The target is a peptidoglycan binding-like domain-containing protein from a Gammaproteobacteria bacterium.

Target sequence: MLNGLLVSLMPDRLRAESPRVQITDGERQTALRRETIRRVQSRLQQRGLYGGAIDGRYTEATRSALIAFQSDLDFETTGFPDQTTLWRLLRN

Starting antibody Fv, numbered sequentially along each chain: VH: EVKLVESGGGLVAPGGSLKLSCAASGFTFSNYYMSWVRQTPEKRLEWVAYIDVDNDLLYYPDTVKGRFTISRDNAKNTLYLQMSSLKSEDTAIYYCIREDNDIFYWGQGTTLTVSS VL: DVLMTQTPLSLPVSLGDQASISCRSSQTLRDSNGYIDFEWYLQKPGQSPKLLIYRVSNRASGVPDRFSGSGSGTDFTLKISRVEAEDLGVYYCFQGLLLPPTFGGGTKLEIK

Here is the predicted structure of the unmutated complex.
């Protein structure tokens, strides 16, 4: 366990090892940085699809918002953050 | 002014390796997705990699997957493309790209030639 | 991958002619806002490609109004009402909806 005071003084590469959240849809899995999930939630909120907290937790509320986004693009509505879904959502 | 300057191109034998760099300035580099696009001698344009803002989301088409690695150093405002197991088909001008909504900002390109 | 098929590959013109370039996508291109994610680029000799038209029909900053884009579904067209010397080069269509982003094969606009 790292002391919170000392973390801000660590080299950038150690800070870049931020915790990842495991996400699965049964057969597929991925691990995303918590900050990436916050970006997902923020972009879904900007589109009027997500009303929950921007907290980096991949909850059912976040999954349901992603399903709605996938449906808007005529993508397979899995709620899984596949590469095309994420690229389309997170690129400007 | 957005400025992207590629470097590191050259002549390499088949099977060789080379690392391209792209120096970025005039914008907050860490806020933007970055990409590499190449133009073949036949003038075809091909997307070869992209990377998100913090090295978490990466994409490679099948033609380069396993041979090319995109990376970035946000502290140095630099984008990289490490290429290995190079083939003659990889001969191209390689462009560094900043994605910004409907506007792609292109560098000047750096040329890779793969020839024996 | 989304295949983008441009026609013609070469378009010889005289200055002052109208020019028309076609692009067909292998599937419908539409973003989450209902806009079609389709662009036209021009690459002049010795330069990198530059954006001309975005979302089918919107001219990028500084692009003259003699350029117009149209299309729907899978069929898209770029028109130049009166070709000028500065318009010569290679034109590319582009889709940015699906990975990988893909370009058409190019159309060279050149003097007869």
């Amino acid at each position: 366990m790292l002391n919170g005071l000392l973390v801000s003084l660590m080299p950038d590469r150690l800070r870049a090892e931020s915790p990842r959240v495991q996400i699965t849809d049964g057969e597929r899995q991925t691990a995303l940085r918590r900050e990436t999930i916050r970006r997902v939630q923020s972009r879904l909120q900007q589109r009027g699809l997500y009303g929950g907290a921007i907290d980096g937790r991949y909850t059912e509320a976040t999954r349901s918002a992603l399903i709605a986004f996938q449906s808007d693009l005529d993508f397979e509505t899995t709620g899984f953050p596949d590469q095309t879904t994420l690229w389309r959502l997170l690129r400007n | 002014e957005v400025k992207l300057v590629e470097s590191g191109g050259g002549l390499v034998a088949p099977g060789g390796s080379l690392k391209l760099s792209c120096a970025a300035s005039g914008f907050t580099f860490s806020n933007y997705y970055m990409s590499w696009v190449r133009q073949t001698p036949e003038k075809r344009l091909e997307w070869v990699a992209y990377i998100d803002v913090d090295n978490d989301l990466l994409y490679y088409p099948d033609t380069v997957k396993g041979r090319f690695t995109i990376s970035r150093d946000n502290a140095k405002n630099t984008l990289y493309l490490q290429m290995s197991s190079l083939k003659s088909e990889d001969t191209a001008i390689y462009y560094c790209i900043r994605e910004d909504n409907d506007i792609f900002y292109w560098g000047q390109g750096t040329t890779l030639t793969v020839s024996s | 991958d989304v295949l983008m098929t441009q026609t013609p590959l070469s378009l010889p013109v005289s200055l002052g002619d109208q020019a028309s370039i076609s692009c067909r996508s292998s599937q419908t291109l539409r973003d989450s806002n209902g806009y079609i994610d389709f662009e036209w680029y021009l690459q002049k000799p010795g330069q990198s490609p530059k954006l001309l038209i975005y979302r089918v029909s919107n001219r990028a900053s500084g692009v003259p109004d003699r350029f117009s884009g149209s299309g729907s579904g899978t069929d898209f067209t770029l028109k130049i009402s009166r070709v000028e010397a500065e318009d010569l080069g290679v034109y590319y269509c582009f889709q940015g909806l699906l990975l990988p982003p893909t370009f058409g094969g190019g159309t060279k606009l050149e003097i007869k």

Binding was never measured; every structure and outcome here is a model's prediction.

## Round 1: VH 57 and 59, VL 32 and 33

VH Leu57Ser/Tyr59Ser together with VL Ser32Tyr/Asn33Tyr ranked worse than the starting design, which remained the template. In CDR-H2, Leu57 had rested against target Thr36 and Leu86, while Tyr59 grazed target Gln83. In CDR-L1, Ser32 had brushed target Asp72 and Leu73, and Asn33 had no stable partner. The variant could not be placed reliably, and no single swap could be blamed.

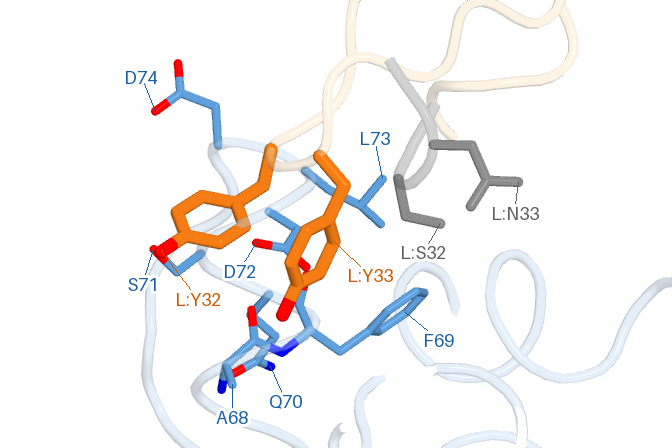
VL Ser32Tyr/Asn33Tyr overlaid on the earlier pose near target Asp72, Leu73 and Asp74, with old side chains gray, new ones orange and target residues blue. Here and below, any dashes link polar atoms that lie close in one sampled model; the description keeps to bonds found in a majority of the models.

## Round 2: VL 32

VL Ser32Ala was level with the template by the score and was not kept. Where serine had made only glancing contact, alanine lay against target Asp72 and Asp74 and formed a backbone-to-backbone hydrogen bond with Asp72. VH Asp54 also gained a salt bridge to target Arg33. The serine hydroxyl seemed dispensable, but the added contacts brought no advantage.

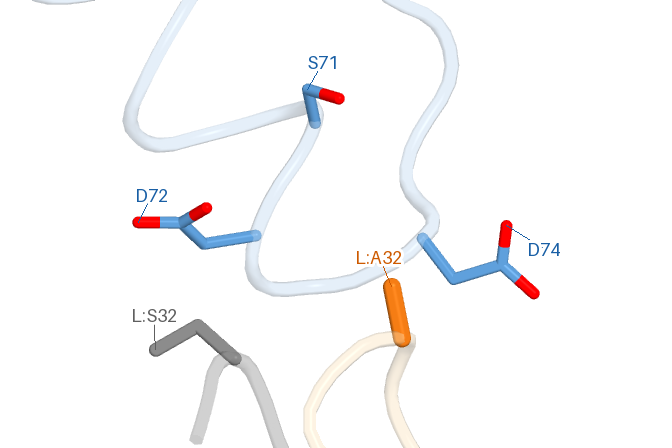
VL Ser32Ala by target Ser71, Asp72 and Asp74, with the old binder superimposed on the new pose.

## Round 3: VH 57

The calculation strongly disfavored VH Leu57Val. With the leucine that had contacted target Thr36 and Leu86 replaced, the model found no dependable binding mode. Valine is also hydrophobic, but shorter and branched closer to the backbone, so this spot probably needed leucine's reach and shape.

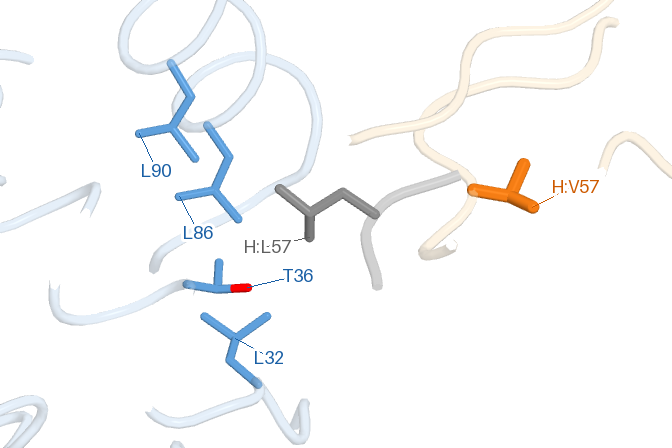
VH Leu57Val overlaid on the earlier pose, near target Leu32, Thr36, Leu86 and Leu90.

## Round 4: VH 104

VH Phe104Tyr ranked better and became the template. This CDR-H3 phenylalanine had only skimmed target Arg91, whereas tyrosine hydrogen-bonded to it. The likely benefit was a hydroxyl that gave the arginine a polar partner while leaving the ring intact.

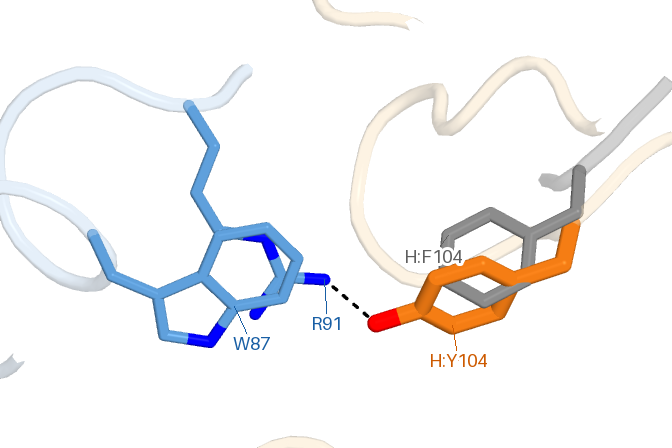
VH Phe104Tyr beside target Trp87 and Arg91.

## Round 5: VL 30

VL Arg30Lys left the ranking essentially unchanged, so the template stood. The CDR-L1 arginine had been marginally in touch with target Asp74, and lysine held no lasting contact. VH Asp54 picked up a salt bridge to target Arg33, while VL Ser32 came away from target Asp72. Either positive residue apparently served at this peripheral spot.

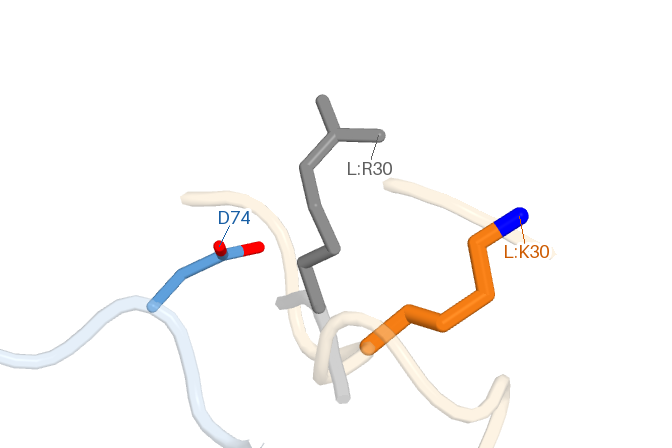
VL Arg30Lys near target Asp74.

## Round 6: VL 101

VL Pro101Val was inferior by the score. Both residues sat against target Trp87, but the rest of CDR-L3 changed: Gly96 lost its backbone hydrogen bond to Trp87, and Leu99 lost contact with target Gln83. Gains elsewhere, including a hydrogen bond from VH Glu99 to Trp87, did not compensate. Proline's rigid ring may have held the loop in a useful shape.

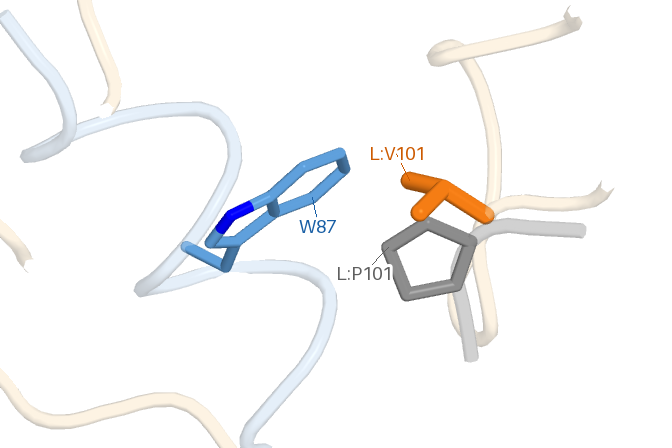
VL Pro101Val against target Trp87.

## Round 7: VH 54

VH Asp54Tyr ranked worse. The CDR-H2 aspartate had made a backbone hydrogen bond to target Arg33. Tyrosine gave that up and lay across target Glu35, Thr36 and Arg39. Nearby, VH Asp56 gained contact with target Leu32, and VH Asp52 lost its salt bridge to Arg39. The large ring may have pushed the loop's backbone out of position.

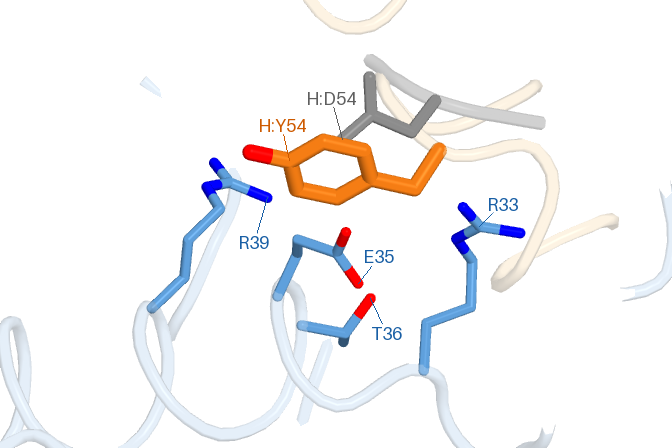
VH Asp54Tyr among target Arg33, Glu35, Thr36 and Arg39.

## Round 8: VH 31

The calculation favored VH Asn31Asp, and it was carried forward. This CDR-H1 position went from grazing target Asn92 to making a backbone hydrogen bond with it. Salt bridges also appeared between VH Asp54 and target Arg33, and between VL Arg30 and target Asp74. Extra negative charge plausibly suited the arginine-rich surface, although the new carboxylate formed no salt bridge itself.

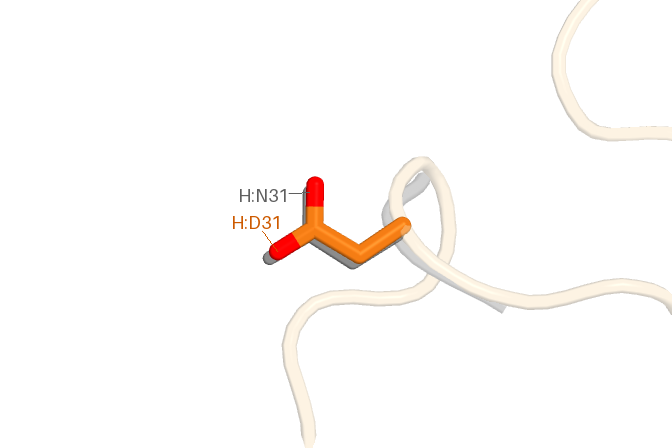
VH Asn31Asp with the old binder superimposed on the new pose and no target residue close enough to draw.

## Round 9: VL 96

VL Gly96Ile was disfavored by the calculation. The glycine's backbone had hydrogen-bonded to target Trp87 and Arg91, and isoleucine kept only the Arg91 bond. CDR-H3 contacts shifted too: VH Asp102 and Tyr104 both lost Arg91, while VH Asn101 bonded to it and VH Glu99 bonded to Trp87. A side chain here may have disturbed the arrangement around the arginine.

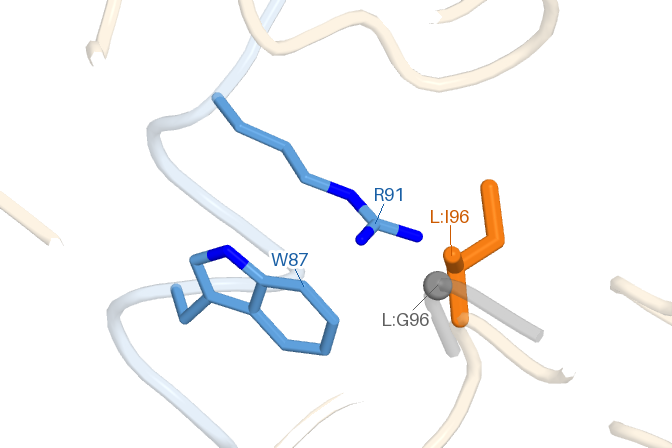
VL Gly96Ile next to target Trp87 and Arg91.

## Round 10: VL 96

VL Gly96Ser ranked below the template. Serine retained both backbone bonds and added a side-chain bond to target Arg91, and VL Asp37 gained a salt bridge to target Arg88. Farther off, both salt bridges from round 8 disappeared, as did a like-charge approach between VH Asp54 and target Glu35. The local contacts did not explain the decline, but the two swaps at this position suggested that the loop preferred glycine's small size or backbone freedom.

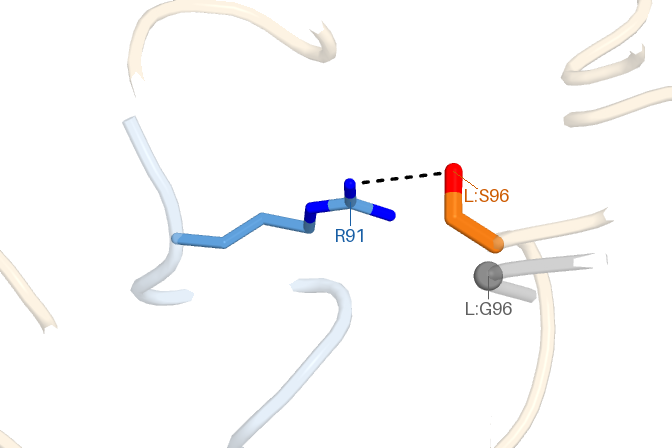
VL Gly96Ser next to target Arg91.

## Round 11: VL 37

VL Asp37Tyr proved superior by the score and joined the template. The CDR-L1 aspartate's salt bridge to target Arg91 gave way to tyrosine lying against target Arg88. VL Gly96 moved a backbone bond from target Trp87 to Arg88, VH Glu99 bonded to Trp87, and the VH Asn101 backbone bonded to Arg91. VL Arg30 and Asp31 lost their salt bridges to target Asp74 and Arg88, respectively.

Aromatic rings pack well along arginine side chains. With CDR-H3 already supplying acids for Arg91, that packing may have been worth more than another charge.

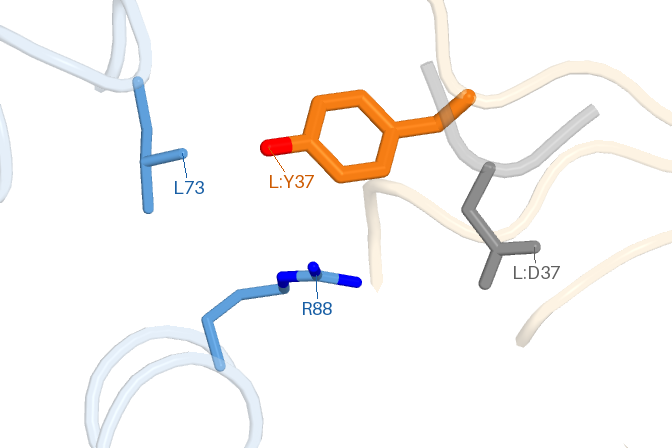
VL Asp37Tyr near target Leu73 and Arg88, with the old binder superimposed on the new pose.

## Round 12: VH 99

VH Glu99Tyr ranked far worse. The CDR-H3 glutamate had hydrogen-bonded to target Trp87 and formed a salt bridge with target Arg91; tyrosine merely leaned on both. VH Asn101 also lost its bond to Arg91, and VH Asp102 lost its salt bridges to target Arg88 and Arg91. New CDR-H2 contacts with target Thr36 and Arg39 did not make up for this. The carboxylate appeared to anchor a polar network that a ring could not support.

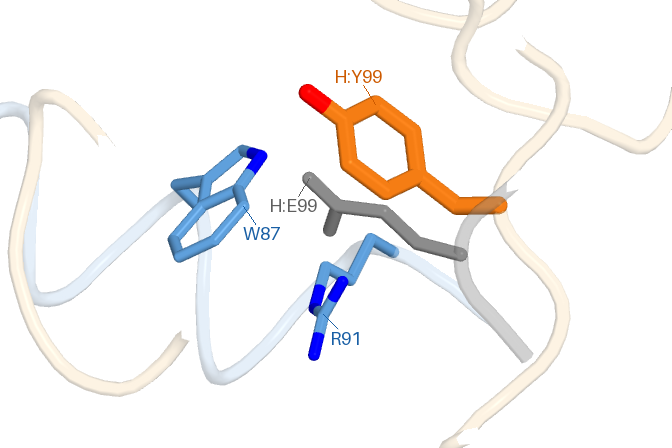
VH Glu99Tyr against target Trp87 and Arg91.

## Round 13: VH 54, VL 32, 33 and 98

VH Asp54Ile combined with VL Ser32Ala/Asn33Lys/Leu98Tyr was favored by the calculation, and all four swaps entered the template.

VH Asp54 had paired with target Arg33 but sat close to the like-charged target Glu35. Isoleucine removed that repulsion, packed against Glu35 and Thr36, and made the backbone bond to Arg33 that tyrosine had lacked. VH Asp56 and Leu57 gained contacts with target Thr36, and Asp56 bonded to the Arg33 backbone, while VH Asp52 lost target Arg39.

VL Lys33 turned a faint contact with target Asp72 into a salt bridge. VL Ala32 gave up serine's side-chain hydrogen bond but kept the backbone pairing with Asp72, and VL Tyr98 rested on target Phe75 as leucine had. Better charge matching was a plausible cause, though no swap could be credited individually, and Ser32Ala alone had been neutral on an earlier template.

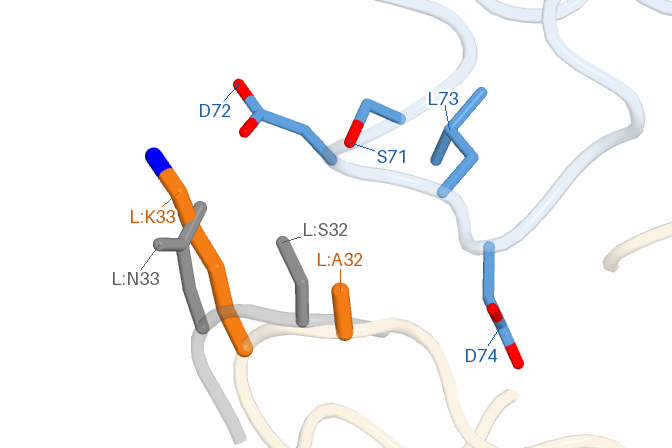
VL Ser32Ala/Asn33Lys beside target Ser71, Asp72, Leu73 and Asp74.

## Round 14: VH 57 and 99, VL 37 and 97

VH Leu57Arg/Glu99Gln with VL Tyr37Phe/Leu97Ile was far inferior by the score. The replaced residues had spanned the interface: Leu57 on target Thr36 and Leu86, Glu99 on target Trp87 and Arg91, Tyr37 on target Arg88, and Leu97 on target Phe75. No trustworthy pose emerged. The single swaps in rounds 3 and 12 made the VH changes the likelier suspects, without clearing the VL ones.

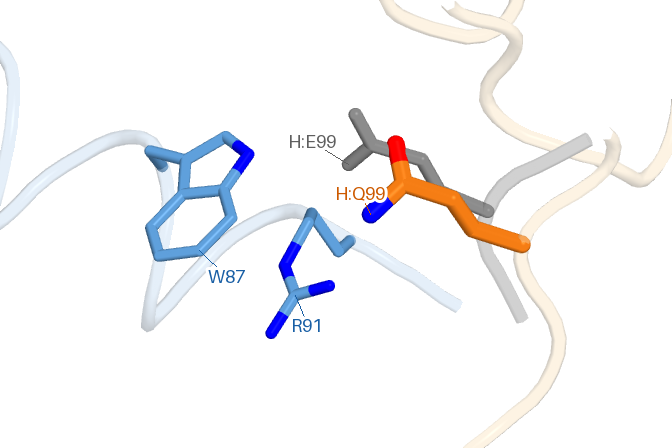
VH Glu99Gln overlaid on the earlier pose, by target Trp87 and Arg91.

## Round 15: VL 60

VL Ala60Phe ranked about the same and was not adopted. Neither residue at this CDR-L2 position engaged the target consistently, so the ring presumably had nothing to pack against. VH Glu99 lost some packing against target Arg91, with no evident cost.

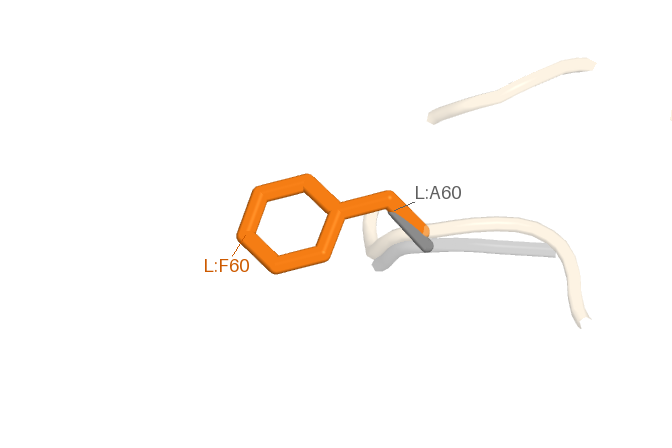
VL Ala60Phe, with no target residue near enough to be shown.

## The final design and the target's preferences

The round 13 template was the best overall. It carried VH Asn31Asp/Asp54Ile/Phe104Tyr and VL Ser32Ala/Asn33Lys/Asp37Tyr/Leu98Tyr, ranked far better than the start, and had a confidently predicted interface.

Final sequence: VH: EVKLVESGGGLVAPGGSLKLSCAASGFTFSDYYMSWVRQTPEKRLEWVAYIDVINDLLYYPDTVKGRFTISRDNAKNTLYLQMSSLKSEDTAIYYCIREDNDIYYWGQGTTLTVSS VL: DVLMTQTPLSLPVSLGDQASISCRSSQTLRDAKGYIYFEWYLQKPGQSPKLLIYRVSNRASGVPDRFSGSGSGTDFTLKISRVEAEDLGVYYCFQGLYLPPTFGGGTKLEIK

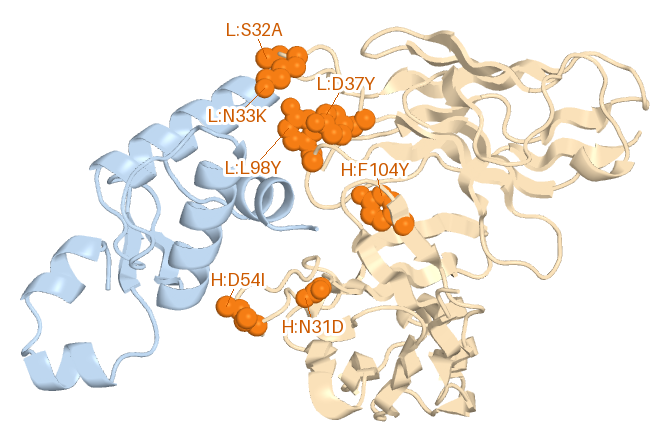
The whole final complex, with the target pale blue, the binder pale orange and side chains that differ from the start as orange spheres.

The predictions favored a binder that surrounded target Trp87 with aromatic and nonpolar side chains: VH Tyr33 and Tyr50, and VL Leu99 and Pro101. Target Arg88 and Arg91 were best served by a mixture of acids (VH Glu99 and Asp102) and tyrosines, with VH Tyr104 providing a hydroxyl and VL Tyr37 a ring. An acid was also preferred at VH 31.

Toward the edges, VH Leu57 covered target Thr36 and Leu86, VH Asp56 paired with target Arg20 and Arg33, and VL Leu97 and Tyr98 covered target Phe75. Isoleucine at VH 54 beside target Glu35 and lysine at VL 33 beside target Asp72 were favored as part of a group.

The calculations argued against shortening VH Leu57, putting tyrosine at VH 54 or 99, trading VL Pro101 for valine, and adding a side chain at VL Gly96.